Side-chain swaps in a minibinder against an addiction module antitoxin

Target, an addiction module antitoxin from Hyphomicrobiales: MTIETTKWDASEFLDSEEAIFAYIEAAFEDGDPAIITHALGNVARARGMTSIAKDAGVTREALYKALSDKGDPKLSTLLGVMKALGLRLTAEAAPKDNYAEARLAG

Starting binder, 76 residues: SIEVIKAEAKARILIYKAVISSGKVDMETLQELRELAKKYYSSFSEKQKQVARELLVEIDEKSGLSLKIVDVIFPN

Here is the predicted structure of the unmutated complex.
């Protein structure tokens, strides 16, 4: 089953730093790599793929592939994109797991 | 205003999660969407409400769930 998602395109929503951060935060809160990749792709397109690729230290083509629907970005690419967006990756304890072990799993 | 922004961001992620599940939307995701709608639906723009409603109707039909999800999440 394929559902058309273009009607609720994120680009109109992703017009402020607050919206971008909240969107990425919600994606990471979910934790599914496909959802995170999708969210970062929408943000990169909203900010400009060429600009994000430059700041992340990758080619635009590499960034496009990494953040596509079937993409599986390398950790270095992910961290580069987040840095280009002014974000830093951290780890928190999961709410339903052992605190210390959940922190290390992230 | 920040609360509405966070709610819209969360809703967009949850709807996309439902889309990629290809008609296998878990009840936890639906319940989160329902809670967000109950709390923030009146704060969404009319365009946002219409698009979200259409997507949820389509998800409800494809998932085999009753159409009541739309009525619970987006009471007109």
């Amino acid at each position: 089953m394929t559902i058309e998602t273009t009607k609720w395109d994120a680009s109109e929503f992703l017009d402020s730093e607050e919206a971008i951060f909240a969107y990425i935060e919600a994606a990471f809160e979910d934790g599914d790599p496909a959802i995170i990749t999708h969210a970062l792709g929408n943000v990169a397109r909203a900010r400009g793929m060429t600009s994000i690729a430059k700041d992340a230290g990758v080619t635009r083509e590499a960034l496009y592939k990494a953040l596509s629907d079937k993409g599986d970005p390398k950790l270095s690419t992910l961290l580069g994109v987040m840095k280009a967006l002014g974000l830093r990756l951290t780890a928190e304890a999961a709410p339903k797991d052992n605190y210390a072990e959940a922190r290390l799993a992230g | 205003s920040i609360e509405v922004i966070k709610a819209e961001a969360k809703a967009r992620i949850l709807i996309y999660k439902a889309v990629i599940s290809s008609g296998k939307v878990d009840m936890e995701t639906l319940q989160e969407l329902r809670e967000l709608a109950k709390k923030y639906y009146s704060s969404f723009s009319e365009k946002q409400k219409q698009v979200a409603r259409e997507l949820l109707v389509e998800i409800d039909e494809k998932s085999g769930l009753s159409l009541k999800i739309v009525d619970v999440i987006f009471p007109n």

The site is mostly helical. The target presents aromatic rings (Trp8, Phe13, Tyr23) and an aliphatic patch (Ala22, Ala26, Ala27, Ile35), along with charged residues including Lys7, Glu12, Glu18, Glu29 and Asp30. Helix 1 of the binder covers most of this surface, while helix 3 meets the target's N-terminal stretch. All structures and changes in binding here come from computation, and none has been measured.

Each round compares one swap with the parent sequence, meaning the best design up to that point. Swaps are always in the binder.

1. A9Y. Of the two, the parent sequence and the A9Y variant, the better predicted binder is the parent, by a wide margin. Binder Ala9, on helix 1, nestles against target Phe13, Ala22 and Tyr23. With tyrosine there, the binder can no longer be placed reliably on the target. The likely reason is size: a space that suits a methyl group cannot take a phenol ring without pushing the helices apart.

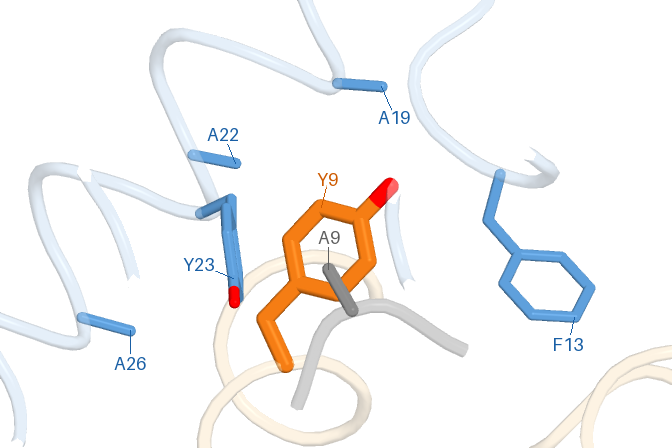
A9Y, with the old side chain in gray, the new one in orange, and target Phe13, Ala19, Ala22, Tyr23 and Ala26 in blue. Only one of the repeated predictions is pictured each time, with dashes for its possible hydrogen bonds; the discussion ignores those that don't recur across predictions.

2. R12L. As a result of this swap, predicted affinity is neither gained nor lost, and the parent sequence stands. Arg12 on binder helix 1 lies against target Trp8 and Phe13, and leucine keeps both while also reaching target Tyr23. This suggests that arginine is serving mainly as a packing surface here, a job leucine can do equally well.

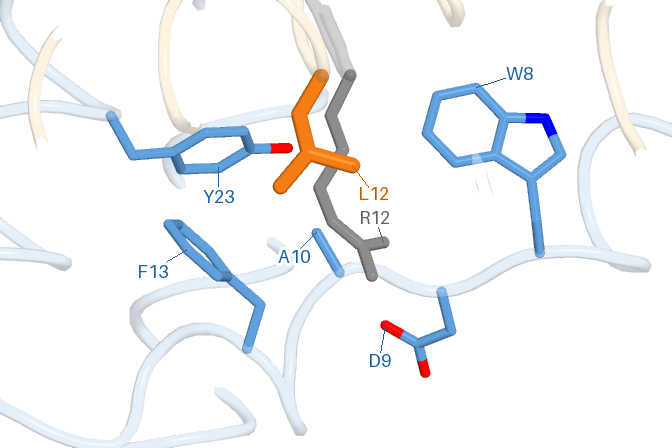
R12L with target Trp8, Phe13 and Tyr23.

3. I2F. The model reports essentially unaltered binding, so isoleucine stays. At the start of binder helix 1, either side chain rests against target Glu18. The larger ring finds no additional partner, and a glutamate presumably offers it little nonpolar surface to bury.

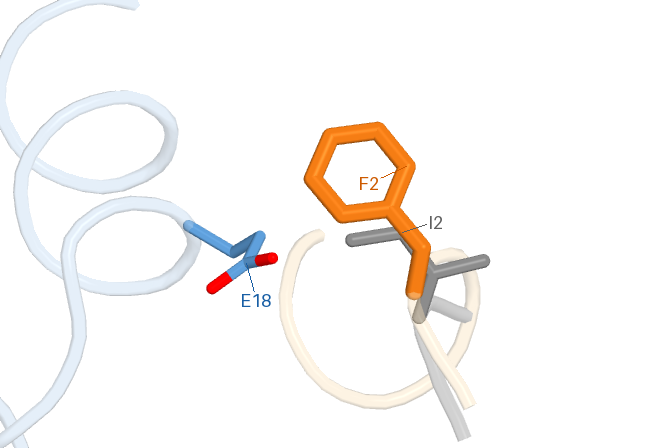
I2F beside target Glu18.

4. I13N. What this swap produces is far weaker predicted binding, and it is dropped. Binder Ile13 sits in the middle of helix 1, among target Tyr23, Ala26, Ala27 and Ile35, whereas the asparagine variant has no dependable bound arrangement. Burying an amide in such a nonpolar patch probably costs its hydrogen bonds to water while also giving up the close fit of a branched hydrocarbon.

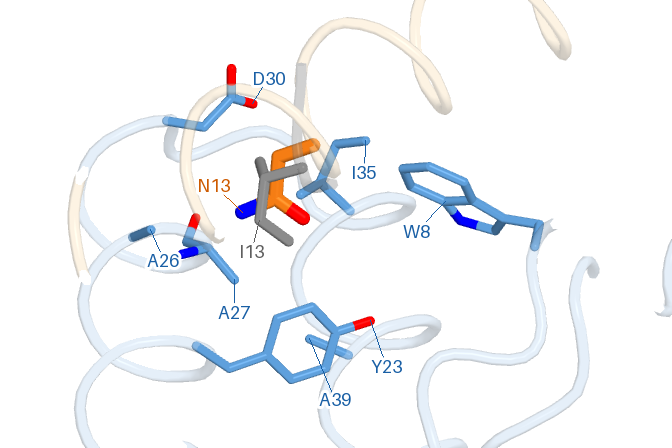
I13N among target Tyr23, Ala26, Ala27 and Ile35.

5. A9P. This is likely a severe setback, and alanine stays. The fit of binder Ala9 against target Phe13, Ala22 and Tyr23 gives way to a complex too uncertain to read contacts from. Proline is much smaller than tyrosine, so the trouble here may lie in the backbone: it lacks the amide hydrogen a helix needs and could distort helix 1 just where it approaches the target.

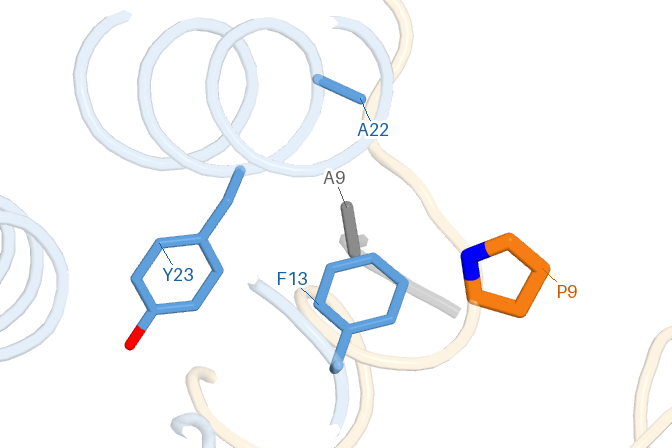
The A9P variant laid onto the parent's pose, with target Phe13, Ala22 and Tyr23.

6. K17R. Between the parent sequence and this variant, neither is predicted to be the better binder, so lysine remains. Lys17 on binder helix 1 forms a salt bridge with target Asp30 and leans on target Ile35. Arginine keeps the bridge but loses the packing, while binder Ile13 picks up a contact with Asp30. Preserving the positive charge seems to be enough.

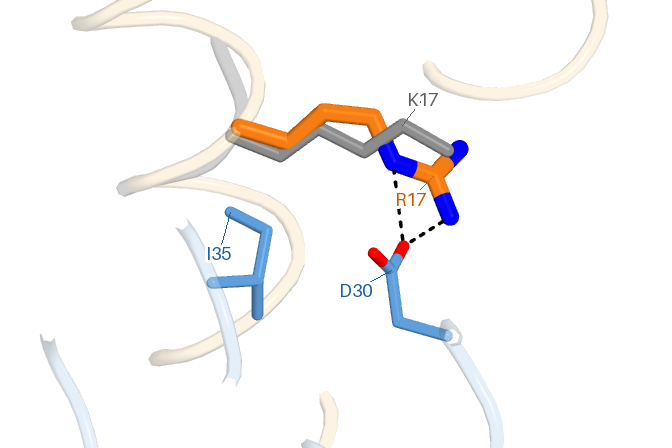
K17R with target Asp30 and Ile35.

7. V51D. Computed affinity neither rises nor falls appreciably, and the swap is not kept. Val51 on binder helix 3 touches target Trp8, and so does aspartate. A carboxylate would normally be costly in a tightly buried hydrophobic spot, so I read this as a peripheral contact with access to water.

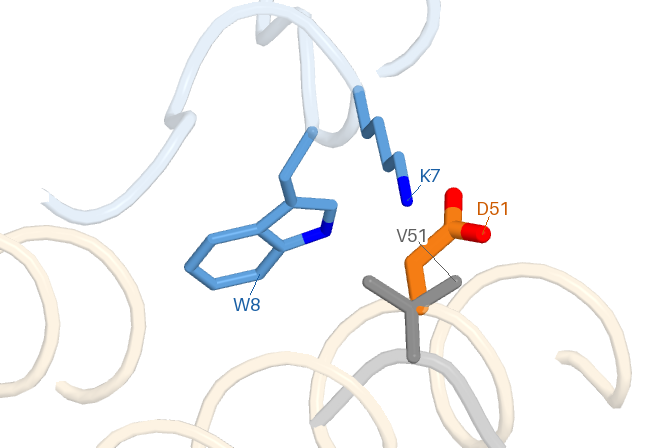
V51D near target Lys7 and Trp8.

8. R12A. The model's output is about the same binding as before, leaving the parent sequence in place. Binder Arg12 contacts target Trp8 and Phe13, while alanine contacts Trp8 and Tyr23. Binder Ile5 also loses touch with target Phe13. Since both leucine and alanine are tolerated, neither the length nor the charge of this side chain appears essential.

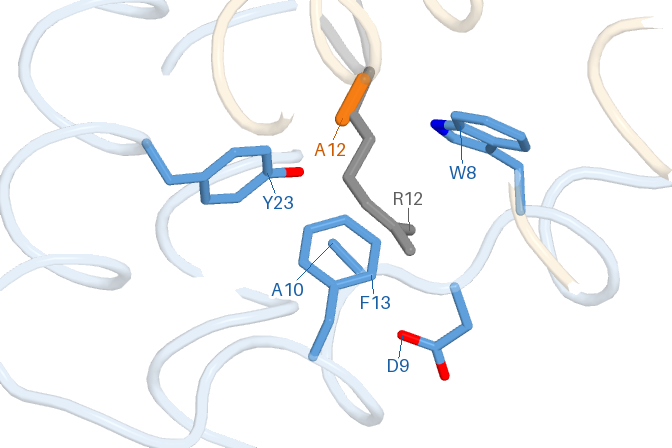
R12A alongside target Trp8, Phe13 and Tyr23.

9. D26L. This swap produces tighter predicted binding, and the variant becomes the parent sequence. Position 26 is on binder helix 2, where neither aspartate nor leucine makes lasting contact with the target. Elsewhere, binder Ile20 comes away from target Ile35, and binder Glu58 from target Ile3. The contacts do not explain the gain. Leucine favors helices more than aspartate does and might steady the binder's fold, but that is conjecture.

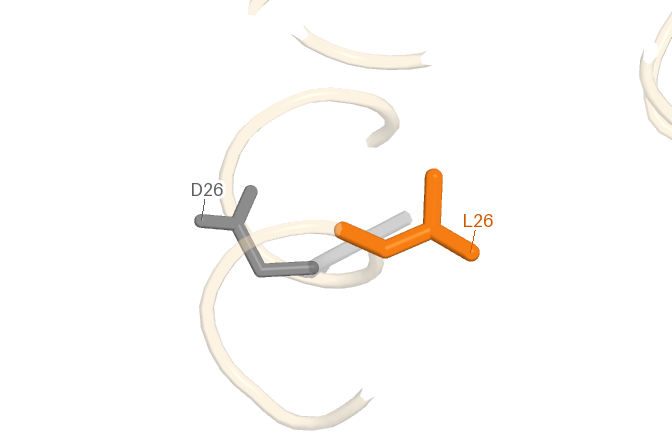
D26L, with no target residue close enough to be drawn.

10. I15M. This one is likely a wash and is not carried forward. Isoleucine and methionine both meet target Trp8 from binder helix 1. Around them, binder Arg12, Leu55 and Ile59 gain contacts with target Ala10, Lys7 and Trp8, respectively. Meanwhile Arg12 loses a hydrogen bond to the Trp8 backbone, and binder Val51 leaves that tryptophan. The gains and losses may simply cancel.

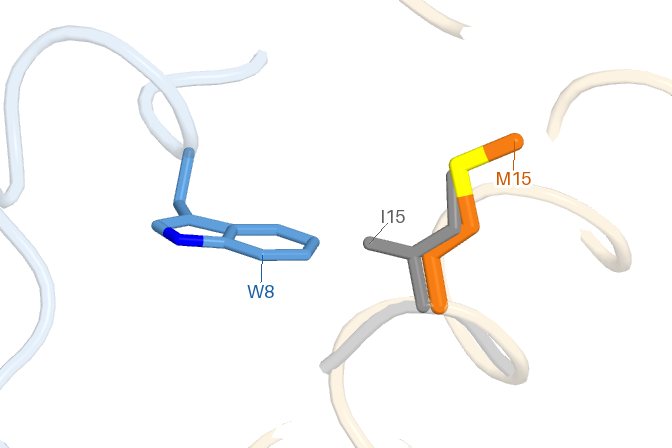
I15M next to target Trp8.

11. K62S. Of the parent sequence and the K62S variant, neither comes out ahead in the prediction, so lysine stays. In the parent, Lys62 on binder helix 3 lies against target Ile3. Serine touches target Met1 instead, and the hydrogen bond from binder Arg12 to the target Trp8 backbone is again lost. These contacts at the target's extreme N-terminus look interchangeable.

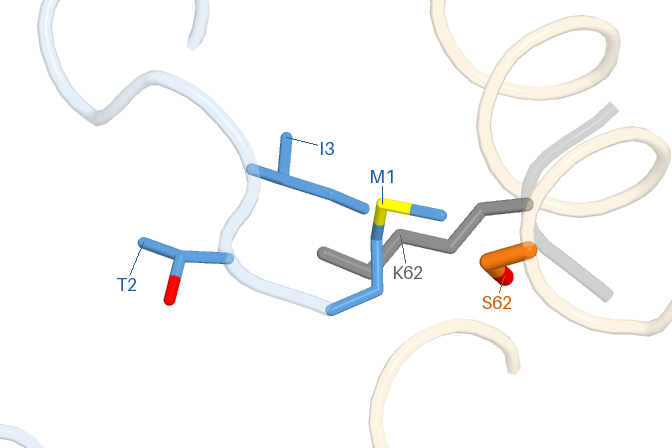
K62S with target Met1, Thr2 and Ile3.

12. V51S. Modelled affinity is neither gained nor lost, and valine is retained. Binder Val51 now contacts target Lys7 and Trp8, and serine keeps only the tryptophan. Together with the aspartate result, this suggests that position 51 does not need to be hydrophobic.

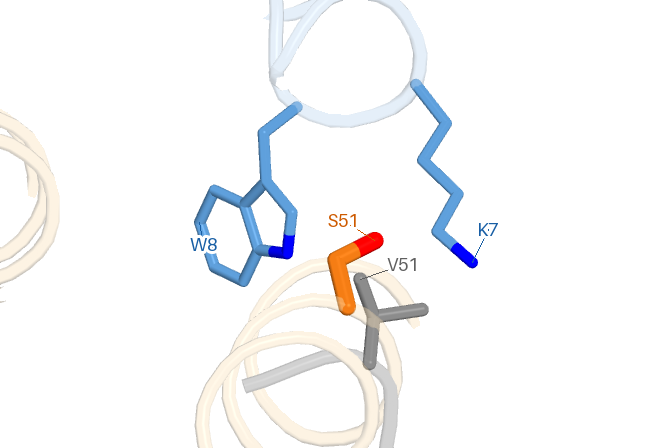
V51S beside target Lys7 and Trp8.

13. K17E. The model returns badly impaired binding, and the swap is discarded. Glutamate still touches target Ile35, as binder Lys17 does, but the salt bridge to target Asp30 is replaced by negative charges sitting close together. Binder Ile20 regains its contact with Ile35, which evidently does not compensate. With arginine tolerated and glutamate so costly, the sign of the charge is the likeliest explanation.

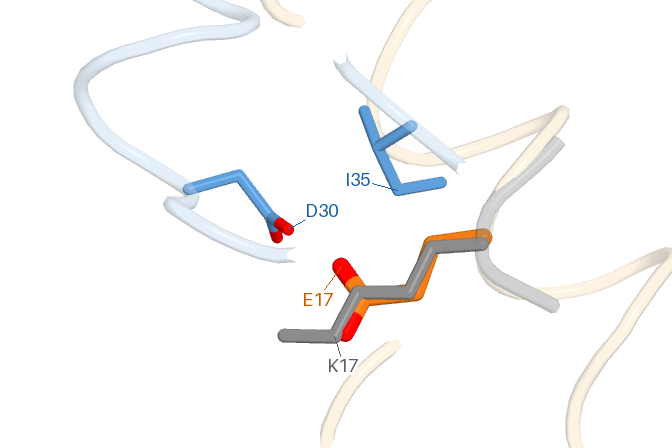
K17E near target Asp30 and Ile35.

14. V19Y. What this produces is tighter modelled binding, so V19Y joins D26L in the parent sequence. Val19 on binder helix 1 touches target Ile3, whereas tyrosine reaches target Trp8. Binder Glu58 also meets Trp8, binder Ile20 returns to target Ile35, and binder Arg12 gains target Ala10. In exchange, Arg12 gives up target Phe13 and its hydrogen bond to the Trp8 backbone, and binder Val51 loses Trp8. A broad aromatic ring against the indole plausibly drives the gain, though the surrounding shifts may contribute.

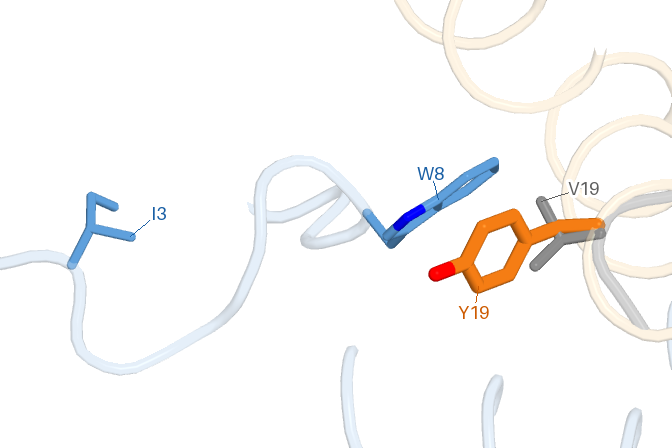
V19Y with target Ile3 and Trp8.

15. L55Y. The prediction makes this a wash, and leucine stays. Leu55 on binder helix 3 rests against target Lys7 and Trp8. Tyrosine keeps those contacts and adds hydrogen bonds to the backbone of both residues, while binder Arg12 regains target Phe13. However, binder Glu58 and Ile59 lose Trp8, and binder Ile20 loses target Ile35. New hydrogen bonds need not bring a net benefit, perhaps because they replace bonds to water and the bigger ring displaces its neighbors.

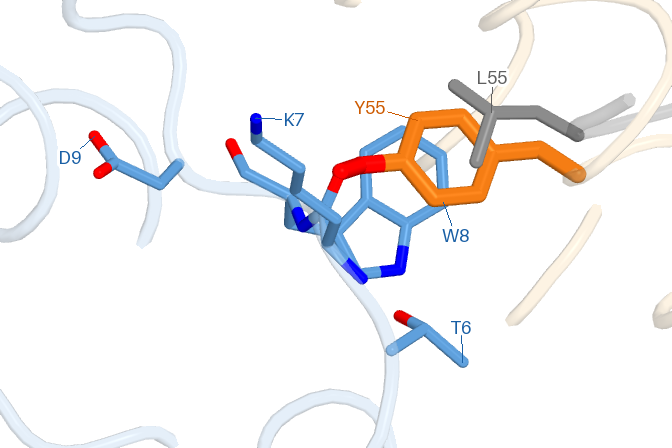
L55Y with target Thr6, Lys7, Trp8 and Asp9.

16. L55Q. Neither this variant nor the parent sequence is expected to bind better, so the parent carries on. Glutamine holds onto target Trp8 but lacks leucine's contact with target Lys7. Target Phe13 changes partners, leaving binder Glu8 and Ala9 for binder Arg12, Lys47 and Val51. Position 55 apparently accepts aliphatic, aromatic and polar side chains, all of which reach the tryptophan.

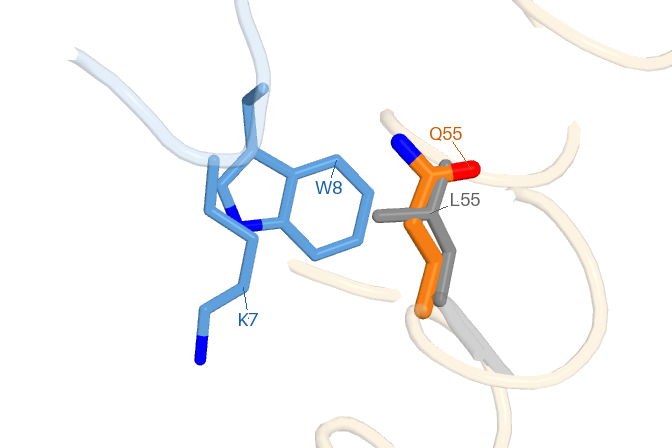
L55Q beside target Lys7 and Trp8.

17. A9P, now alongside D26L/V19Y. As a result, a great deal of predicted affinity is lost, and the swap is rejected again. Binder Ala9 still sits against target Phe13, Ala22 and Tyr23 in the parent, and proline again leaves no trustworthy placement. The gains made elsewhere seem unable to offset a disturbance in the main binding helix.

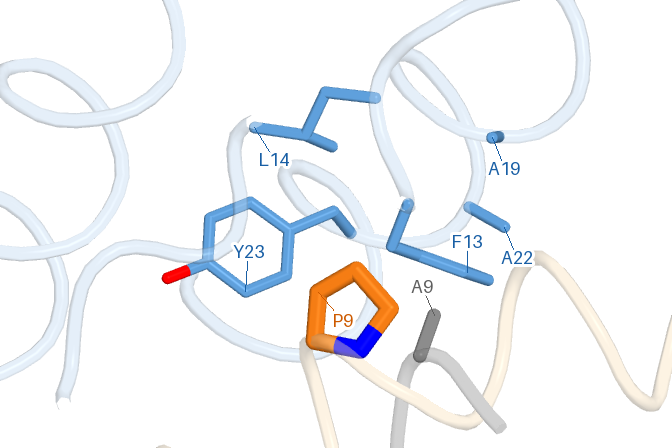
The A9P variant superimposed on the parent's pose, with target Phe13, Leu14, Ala19, Ala22 and Tyr23.

18. I59V. The model's output is improved binding, and the swap enters the parent sequence. Ile59 on binder helix 3 lies against target Trp8, while valine, shorter by one carbon, only grazes it. Binder Glu58 also leaves Trp8, and binder Arg12 forms a salt bridge with target Glu12. Trimming the side chain may let the interface settle in a way that permits this charge pair, although the contacts alone cannot establish that.

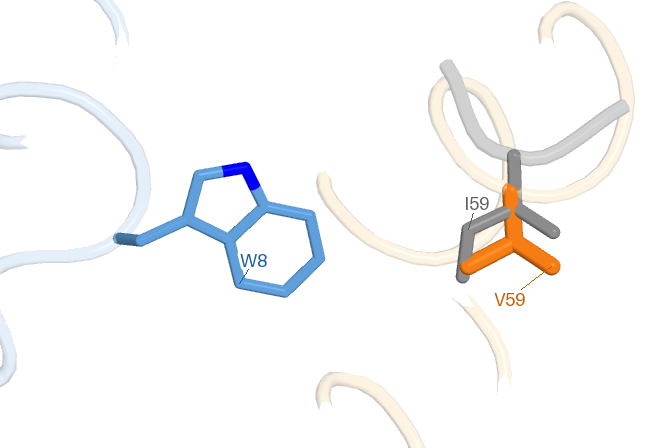
I59V next to target Trp8.

The best design overall carries V19Y/D26L/I59V. It is predicted to bind far better than the starting design, and its interface is modelled with confidence.

Final sequence: SIEVIKAEAKARILIYKAYISSGKVLMETLQELRELAKKYYSSFSEKQKQVARELLVEVDEKSGLSLKIVDVIFPN

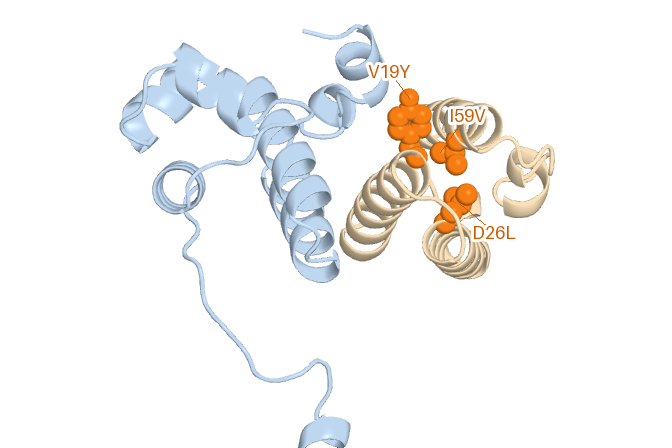
The whole final complex, with the target in pale blue, the binder in pale orange and the side chains that differ from the start as orange spheres.

So what does this target want? The predictions favor an unbroken binder helix 1 with a small alanine at position 9 against target Phe13, Ala22 and Tyr23, a hydrophobic side chain such as isoleucine at 13 in the patch around target Ala26 and Ile35, and lysine or arginine at 17 opposite target Asp30. The final model also has salt bridges from binder Lys10, Arg12 and Glu58 to target Glu29, Glu12 and Lys7, respectively, though no swap tests those pairs directly.

Around target Trp8, the predictions prefer tyrosine to valine at binder position 19 and, with that tyrosine present, valine to isoleucine at 59. Away from the interface, they prefer leucine to aspartate at 26. Binder positions 2, 12, 15, 51, 55 and 62 tolerate the swaps tried without gaining from them. What the predictions say to avoid is a bulky ring or proline at 9, a polar side chain like asparagine at 13, and a negative charge at 17.